# Designing a minibinder against ApaG

The target is the bacterial protein ApaG.

Target sequence: MPSYELTVQVRARYLSEQSEPEQGNYAFAYTITIRNTGDVPSQLISRHWVITDADDQVQEVSGLGVVGHQPLLPPGESFEYTSWATIKTPVGTMRGEYFCVAEDGHRFEAPIPEFALVMPRMLH

Starting binder sequence: SREEKVRQARRIIDQMIAAFGGPAAEALQANYPEVLEALLASDAKDAEDLAEAFYRYLREKMGYSKSSIHEAMKKNP

Here is the predicted structure of the unmutated complex.
């Protein structure tokens, strides 16, 4: 039985120079590394994001590819990209999935584990 | 690596062009070589540094407002 899996690692960083906290605009960069941990070459087709702020306001976004690419990853290969998100509070979360198709036609989802978007605080 | 920095820079620029659309995207596309050169010459240590250098370039050298960048970011996370 073939194994179908893309594993996702994420890191995020607050963008202090781009953010405008007084205007309710908190911007973050996030970097994702996607690795084919299955045994069949597989292509990322589309993404689905659920972005939640501290007031429980939810944004959902779906779109083709990532950063203009639909990478085809042979087993063991990875793809890394950096993108952005904005929220209306200094804390929130992102989660989602990628929709993928293996070369043999099998469709599967790669989960994007929930990660935090947090503005760093300076203590006095 | 240099090659990885080029790939990261191109991806960040291309994504913002797509997010802006219209005249803002056309202006960024027209200045693509200069923007890419500036990002590669930056002292960015990682992809997040590179992204922040890019947004700074947009604001300081190309005159894009923070609000226009935020609106583009909302469309295409």
């Amino acid at each position: 039985m073939p194994s179908y899996e893309l594993t996702v690692q994420v890191r995020a960083r607050y963008l202090s120079e781009q953010s405008e906290p007084e205007q309710g605009n908190y911007a973050f960069a996030y970097t994702i590394t996607i690795r084919n941990t299955g045994d069949v070459p597989s292509q990322l087709i589309s993404r689905h994001w659920v972005i939640t702020d501290a007031d429980d306001q939810v944004q959902e976004v779906s779109g083709l590819g990532v950063v203009g690419h639909q990478p085809l990853l042979p087993p063991g290969e990875s793809f890394e990209y950096t993108s952005w998100a904005t929220i209306k509070t200094p804390v929130g979360t992102m989660r989602g999935e990628y929709f993928c198709v293996a070369e043999d036609g099998h469709r599967f989802e790669a989960p994007i584990p929930e990660f935090a978007l947090v503005m760093p605080r300076m203590l006095h | 690596s240099r090659e990885e920095k080029v790939r990261q820079a191109r991806r960040i620029i291309d994504q913002m062009i797509a997010a802006f659309g219209g005249p803002a995207a056309e202006a960024l596309q027209a200045n693509y070589p200069e923007v890419l050169e500036a990002l590669l010459a930056s002292d960015a240590k990682d992809a997040e540094d590179l992204a922040e250098a890019f947004y700074r370039y947009l604001r300081e050298k190309m005159g894009y407002s923070k609000s226009s960048i935020h609106e583009a970011m909302k469309k295409n996370p």

All structures and binding effects here are model predictions, and experiments might show something different.

## The binder's tail and the surface around target Trp84

Trial 1 mutates asparagine 76 to serine in the binder's C-terminal tail, and the variant scores about level with the starting design. Asn76 hydrogen-bonds to target Arg47 and, through its backbone, to target Trp84. Serine retains only the backbone bond, which suggests that the link to Arg47 is dispensable. The mutation is not kept.

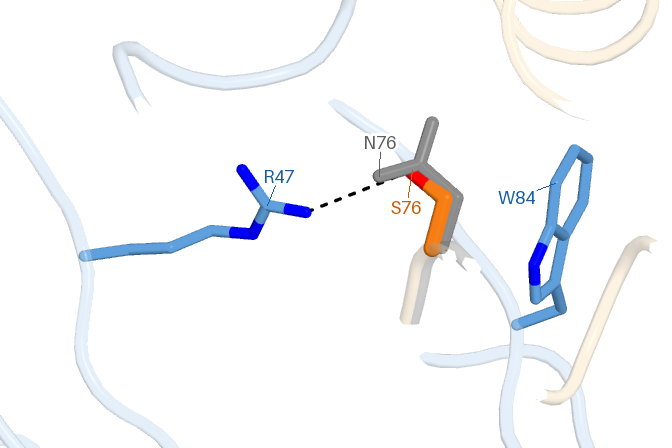
Asparagine 76 to serine beside target Arg47 and Trp84, with the old side chain in gray, the new one in orange and target residues in blue. Each close-up shows one of several predicted models, with close polar atoms joined by dashes; the text follows the consensus of the predictions, so the two can differ.

Trial 2 changes methionine 16 to tyrosine in binder helix 1, with essentially no effect on predicted binding. Methionine rests against target Trp84, whereas tyrosine only grazes it. New hydrogen bonds from binder Glu52 and His70 may offset the lost packing. Met16 stays.

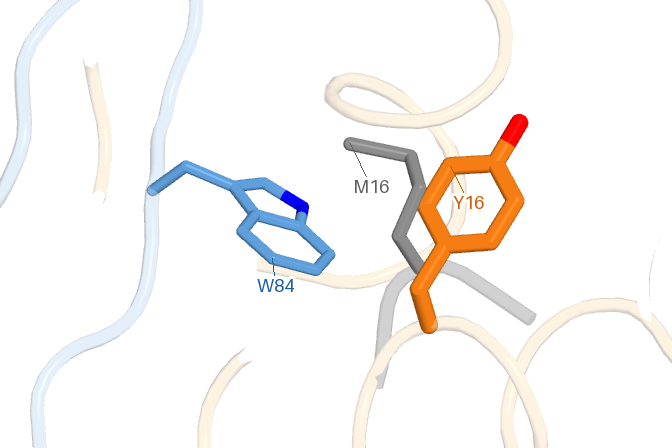
Methionine 16 to tyrosine, with target Trp84.

In trial 3, lysine 74 to glutamine in binder helix 4 scores much like the start. Lysine sits near another positive charge, target Lys88. Glutamine removes that pairing and makes a backbone hydrogen bond to target Gln59. The repulsion apparently costs little, and Lys74 remains.

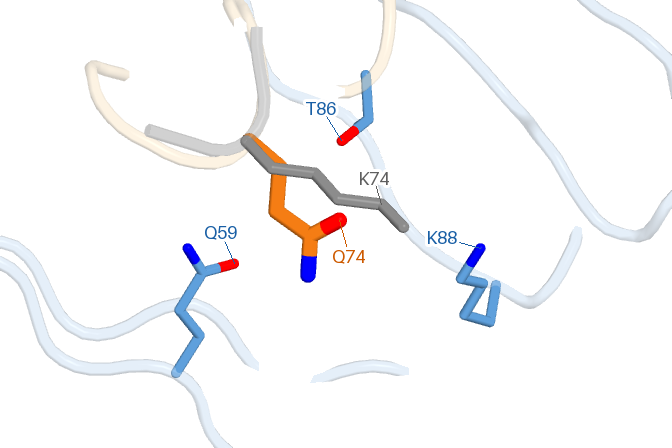
Lysine 74 to glutamine, with target Gln59, Thr86 and Lys88.

Trial 4, methionine 73 to leucine in the same helix, is expected to bind about as well as the start. The flexible methionine touches target Gln18, Trp84 and Thr86, and its backbone bonds to Trp84. The shorter, branched leucine keeps only the Trp84 packing. Binder Ile12 and Ala51 now meet that ring too, perhaps compensating. Met73 is retained.

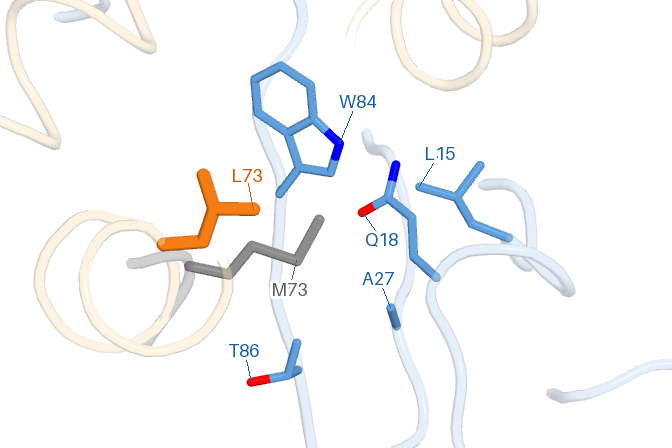
Methionine 73 to leucine, with target Gln18, Trp84 and Thr86.

## The acidic face of binder helix 3

Trial 5 changes binder glutamate 48 to glutamine, and predicted binding hardly moves. The salt bridge to target Arg11 gives way to a hydrogen bond with that residue's backbone, while contacts with target Arg13 and Thr31 persist. A charge seems optional here, but the mutation is not carried forward.

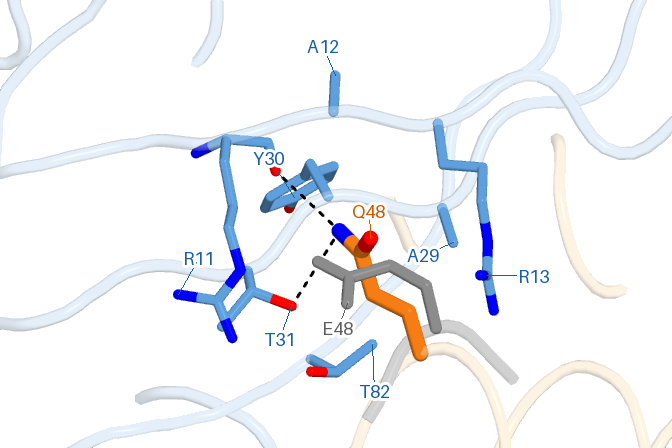
Glutamate 48 to glutamine, with target Arg11, Arg13 and Thr31.

One turn along the helix, trial 6 changes glutamate 52 to arginine and scores far below the start. Glutamate lies against target Leu15 and Glu17 and hydrogen-bonds to the Glu17 backbone. Arginine might seem a better neighbor for an acidic residue, yet it forms no salt bridge and merely brushes target Leu15 and Gln18. Binder Gln15 also loses packing against target Val67 and Ser83. Local fit probably matters more than the nearby like charge, and Glu52 stays.

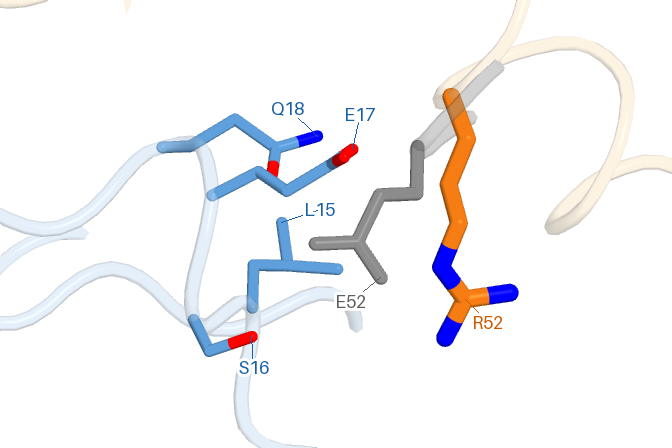
Glutamate 52 to arginine, with target Leu15, Ser16, Glu17 and Gln18.

## Around the target strand bearing Ser83 and Trp84

Trial 7 mutates proline 77 to threonine at the binder's C-terminus, giving what is expected to be a weaker binder. The proline ring nestles against the hydrophobic target residues Ile51 and Val61. Threonine adds hydrogen bonds and still reaches Val61, but loses Ile51, and binder Met16 parts from target Trp84. The polar gains apparently fail to repay the lost packing, so proline remains.

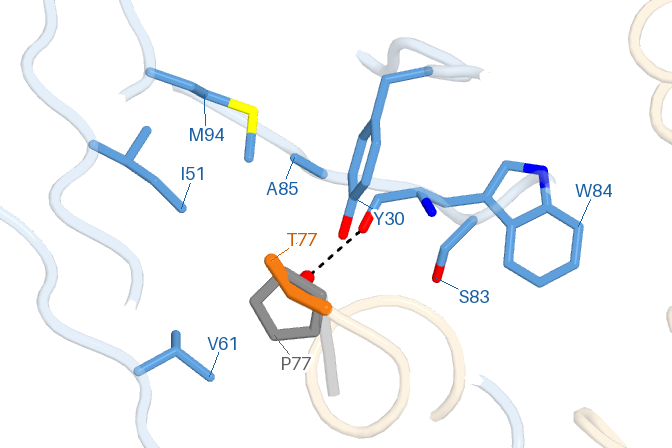
Proline 77 to threonine, with target Tyr30, Ile51, Val61 and Trp84.

Trial 8 mutates glutamine 15 to histidine in binder helix 1 and scores above the start. Both residues lie against target Val67, Ser83 and Trp84 and hydrogen-bond to Ser83, so the contacts alone do not explain the gain. Possibly the flat, less flexible ring fills the site better while keeping a polar group. The His15 variant becomes the best design so far.

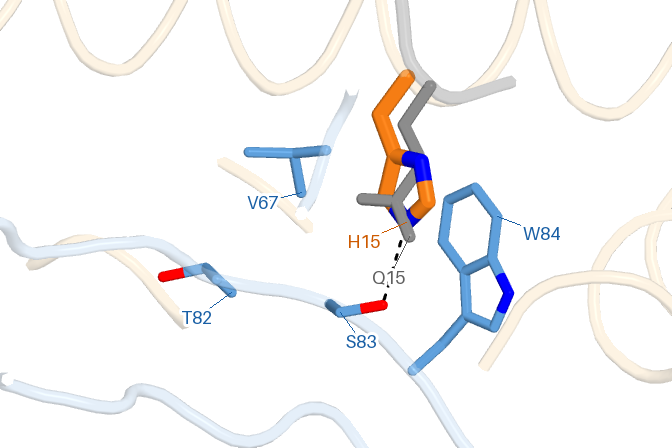
Glutamine 15 to histidine, with target Val67, Ser83 and Trp84.

## The target segment from Glu17 to Glu20

In trial 9, lysine 66 to tyrosine in binder helix 4 scores on a par with the best design so far. Like lysine, tyrosine bonds to the backbone of target Glu17 and leans on target Gln18 and Glu20, although a backbone hydrogen bond to Gln18 disappears. The ring seems to offer nothing extra and is not adopted.

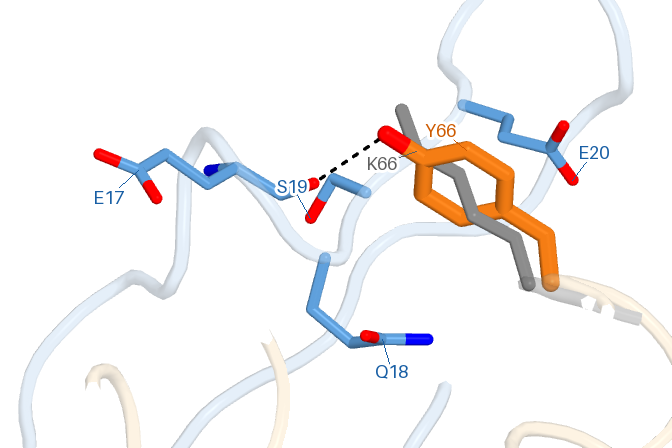
Lysine 66 to tyrosine, with target Glu17, Gln18 and Glu20.

Trial 10 changes the same lysine 66 to methionine, again leaving predicted binding about where it was. Methionine preserves the packing against target Gln18 and Glu20 without the hydrogen bonds. Together, these variants suggest that the position needs neither a charge nor a polar tip. Lys66 is kept.

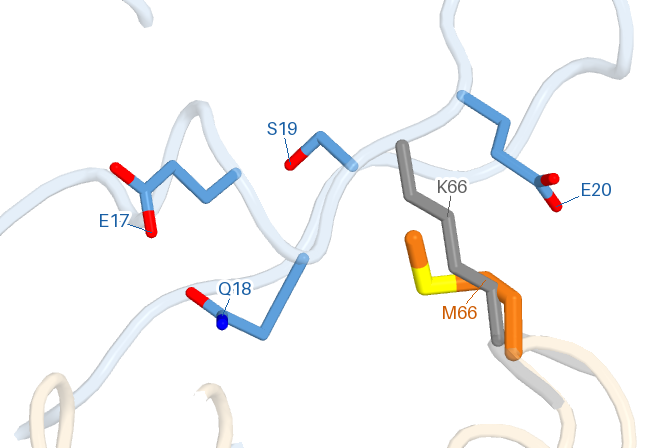
Lysine 66 to methionine, with target Glu17, Gln18 and Glu20.

## The surfaces at target Val67 and Val61

Trial 11, histidine 15 to phenylalanine in binder helix 1, is expected to be a much weaker binder than the best design so far. Phenylalanine still touches target Val67 and Trp84, but loses the packing and hydrogen bond with target Ser83. Binder Ala19 and Tyr55 also lose their hold on Trp84. A ring alone seems insufficient, probably because this site favors a polar partner for Ser83. His15 stays.

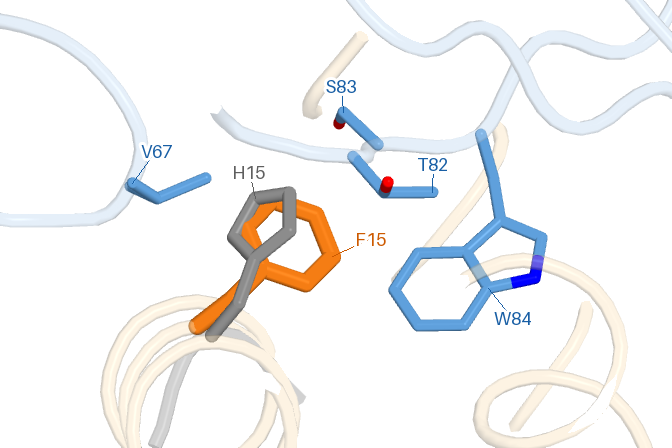
Histidine 15 to phenylalanine, with target Val67, Ser83 and Trp84.

Trial 12 changes proline 77 to alanine in the binder's tail and scores below the best design so far. The backbone bond to target Arg47 survives, but the methyl group reaches neither Ile51 nor Val61 on the target, and binder Asn76 loses its bonds to target Arg47 and Trp84. The tail is plausibly less well anchored, and the mutation is dropped.

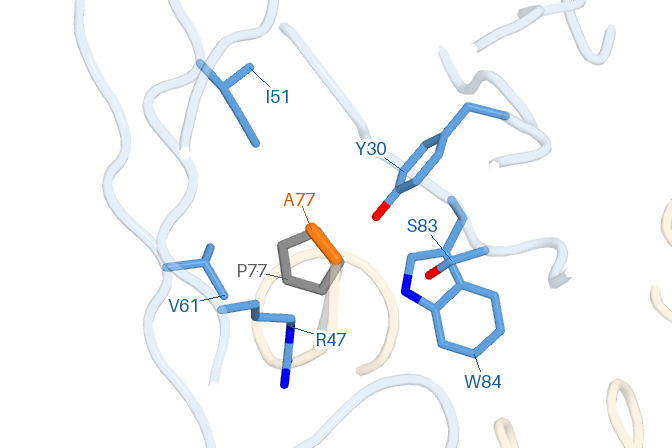
Proline 77 to alanine, with target Arg47, Ile51 and Val61.

## The target strands bearing Arg11 and Thr31

With trial 13, alanine 47 to glycine in binder helix 3, the design is expected to be a stronger binder. Either residue makes only glancing contact with target Arg11, Thr31 and Thr82, so direct contacts do not account for this. Elsewhere, binder Ile12 gains packing against target Thr82, and binder Glu52 forms a salt bridge with target Arg13 and no longer sits close to target Glu17. The helices may settle slightly differently. Gly47 joins His15 in the best design so far.

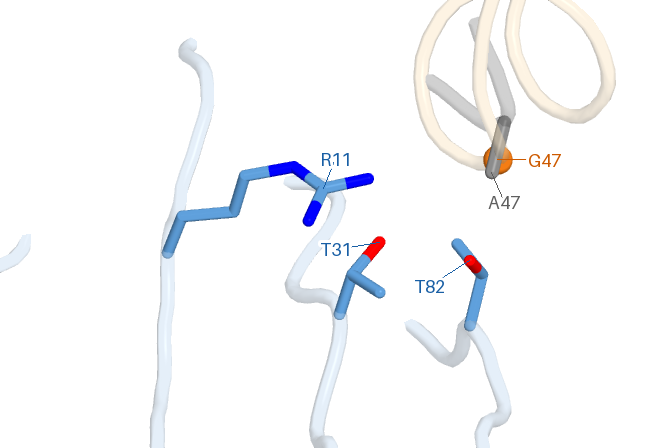
Alanine 47 to glycine, with target Arg11, Thr31 and Thr82.

Next door, trial 14 mutates glutamate 48 to leucine and scores about the same as this updated design. Leucine gives up the salt bridge to target Arg11 and the hydrogen bond to target Thr31, but extends its packing to target Ala29, Tyr30 and Thr31. Nonpolar contact appears to substitute evenly for polar bonds. Glu48 remains.

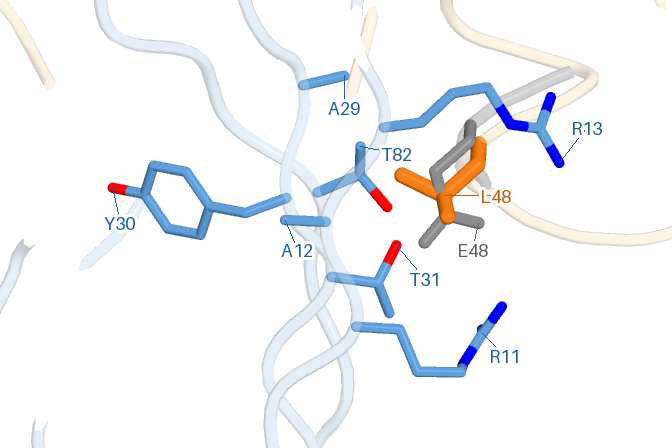
Glutamate 48 to leucine, with target Arg11, Arg13, Ala29, Tyr30 and Thr31.

## The neighborhood of target Arg47

Trial 15 changes the binder's terminal proline 77 to glutamine, with no appreciable shift in predicted binding. Packing against target Ile51 and Val61 is lost, but glutamine lies against target Ala85 and hydrogen-bonds to target Gln59 and Thr86. Its longer side chain may find an alternative anchor that threonine and alanine cannot reach. Pro77 is retained.

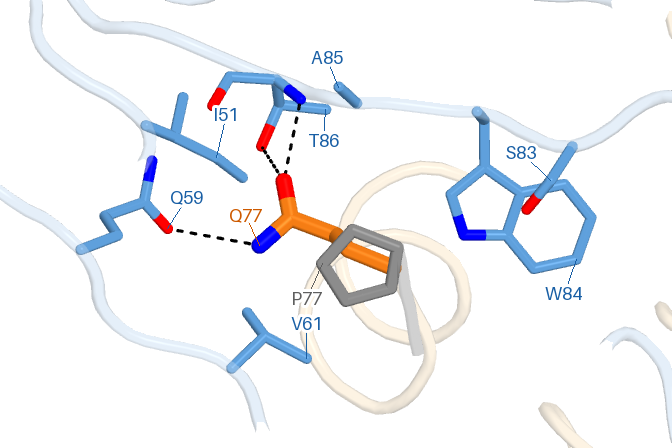
Proline 77 to glutamine, with target Ile51, Gln59, Val61, Ala85 and Thr86.

In trial 16, histidine 15 to lysine in binder helix 1 scores below the best design so far. Lysine maintains the contacts with target Val67, Ser83 and Trp84, including the Ser83 hydrogen bond, but brings a positive charge near target Arg47. Repulsion and greater flexibility are likely costs, and histidine keeps its place.

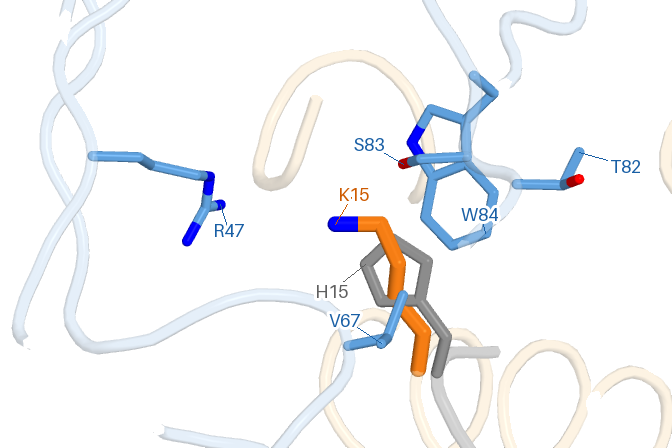
Histidine 15 to lysine, with target Arg47, Val67, Ser83 and Trp84.

## The patches at target Asn25 and Glu80

Trial 17 mutates histidine 70 to leucine in binder helix 4 and scores above the best design so far. Histidine hydrogen-bonds to target Gln18 and rests against it and target Asn25. Leucine forgoes the bonds, keeps the packing and adds target Glu20, while binder Lys66 gains contacts with target Gln18 and Ser19. Polar side chains have nonpolar stems, and leucine may fit these better. Leu70 is carried forward.

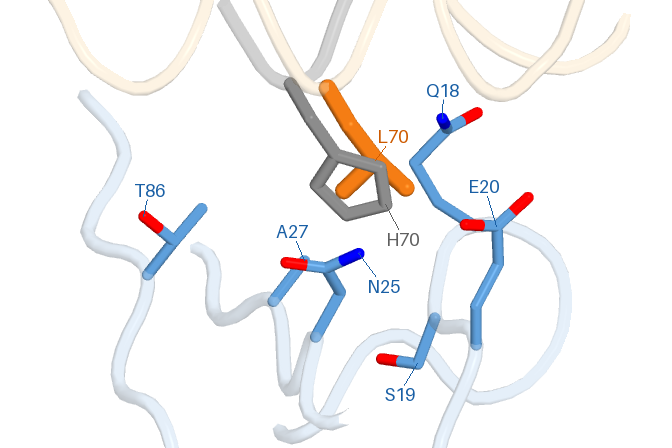
Histidine 70 to leucine, with target Gln18, Glu20 and Asn25.

Trial 18, glycine 47 to serine in binder helix 3, is expected to bind about as strongly as the best design so far. Where glycine hardly meets the target, serine hydrogen-bonds to target Glu80, but binder Ile12 loses contact with target Thr82. These changes may cancel. Since serine matches glycine while alanine trails it, size alone cannot explain this position. Gly47 stays.

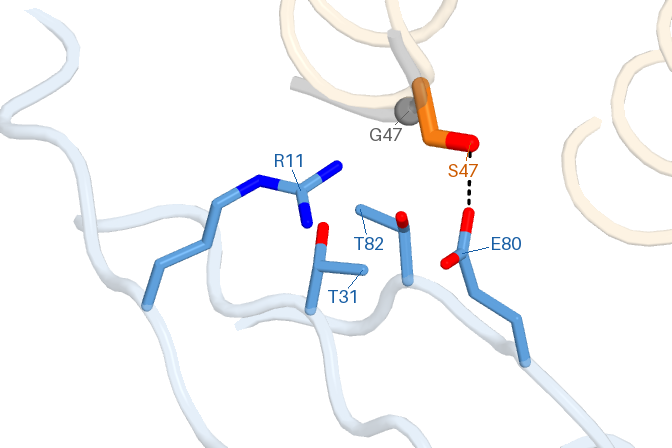
Glycine 47 to serine, with target Arg11, Thr31, Glu80 and Thr82.

## The whole interface

The best design overall comes from trial 17 and combines glutamine 15 to histidine, alanine 47 to glycine and histidine 70 to leucine. It scores far above the start, and its interface is predicted with confidence.

Final binder sequence: SREEKVRQARRIIDHMIAAFGGPAAEALQANYPEVLEALLASDAKDGEDLAEAFYRYLREKMGYSKSSILEAMKKNP

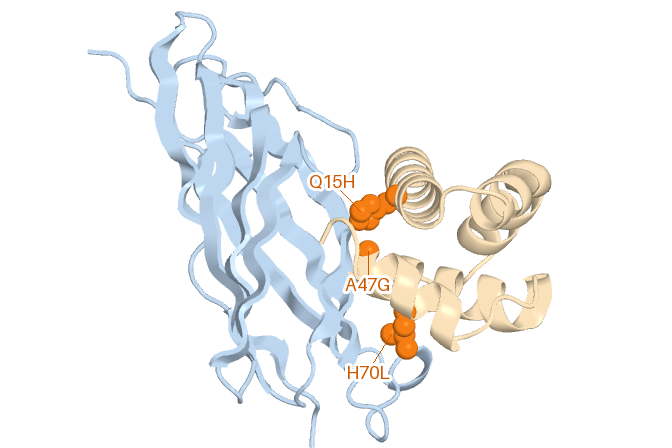
The final complex, with the target in pale blue, the binder in pale orange and side chains that differ from the start as orange spheres.

The predictions favor a binder that surrounds target Trp84, here with His15, Met16, Ala19, Tyr55 and Met73. Complementary charges accompany this packing: binder Asp46, Asp49 and Glu52 pair with target Arg13, and binder Arg56 and Arg59 with target Glu17.

Among the residues tried, binder position 15 does best with histidine, which packs while hydrogen-bonding to target Ser83. Binder position 70 favors nonpolar leucine, position 47 glycine or serine, and position 77 a residue that anchors the tail, either proline or glutamine. Positions 16, 48, 66, 73, 74 and 76 tolerate the mutations tested without benefit. The binder residues that the predictions advise against are phenylalanine at 15 and arginine at 52 above all, followed by lysine at 15 and alanine or threonine at 77.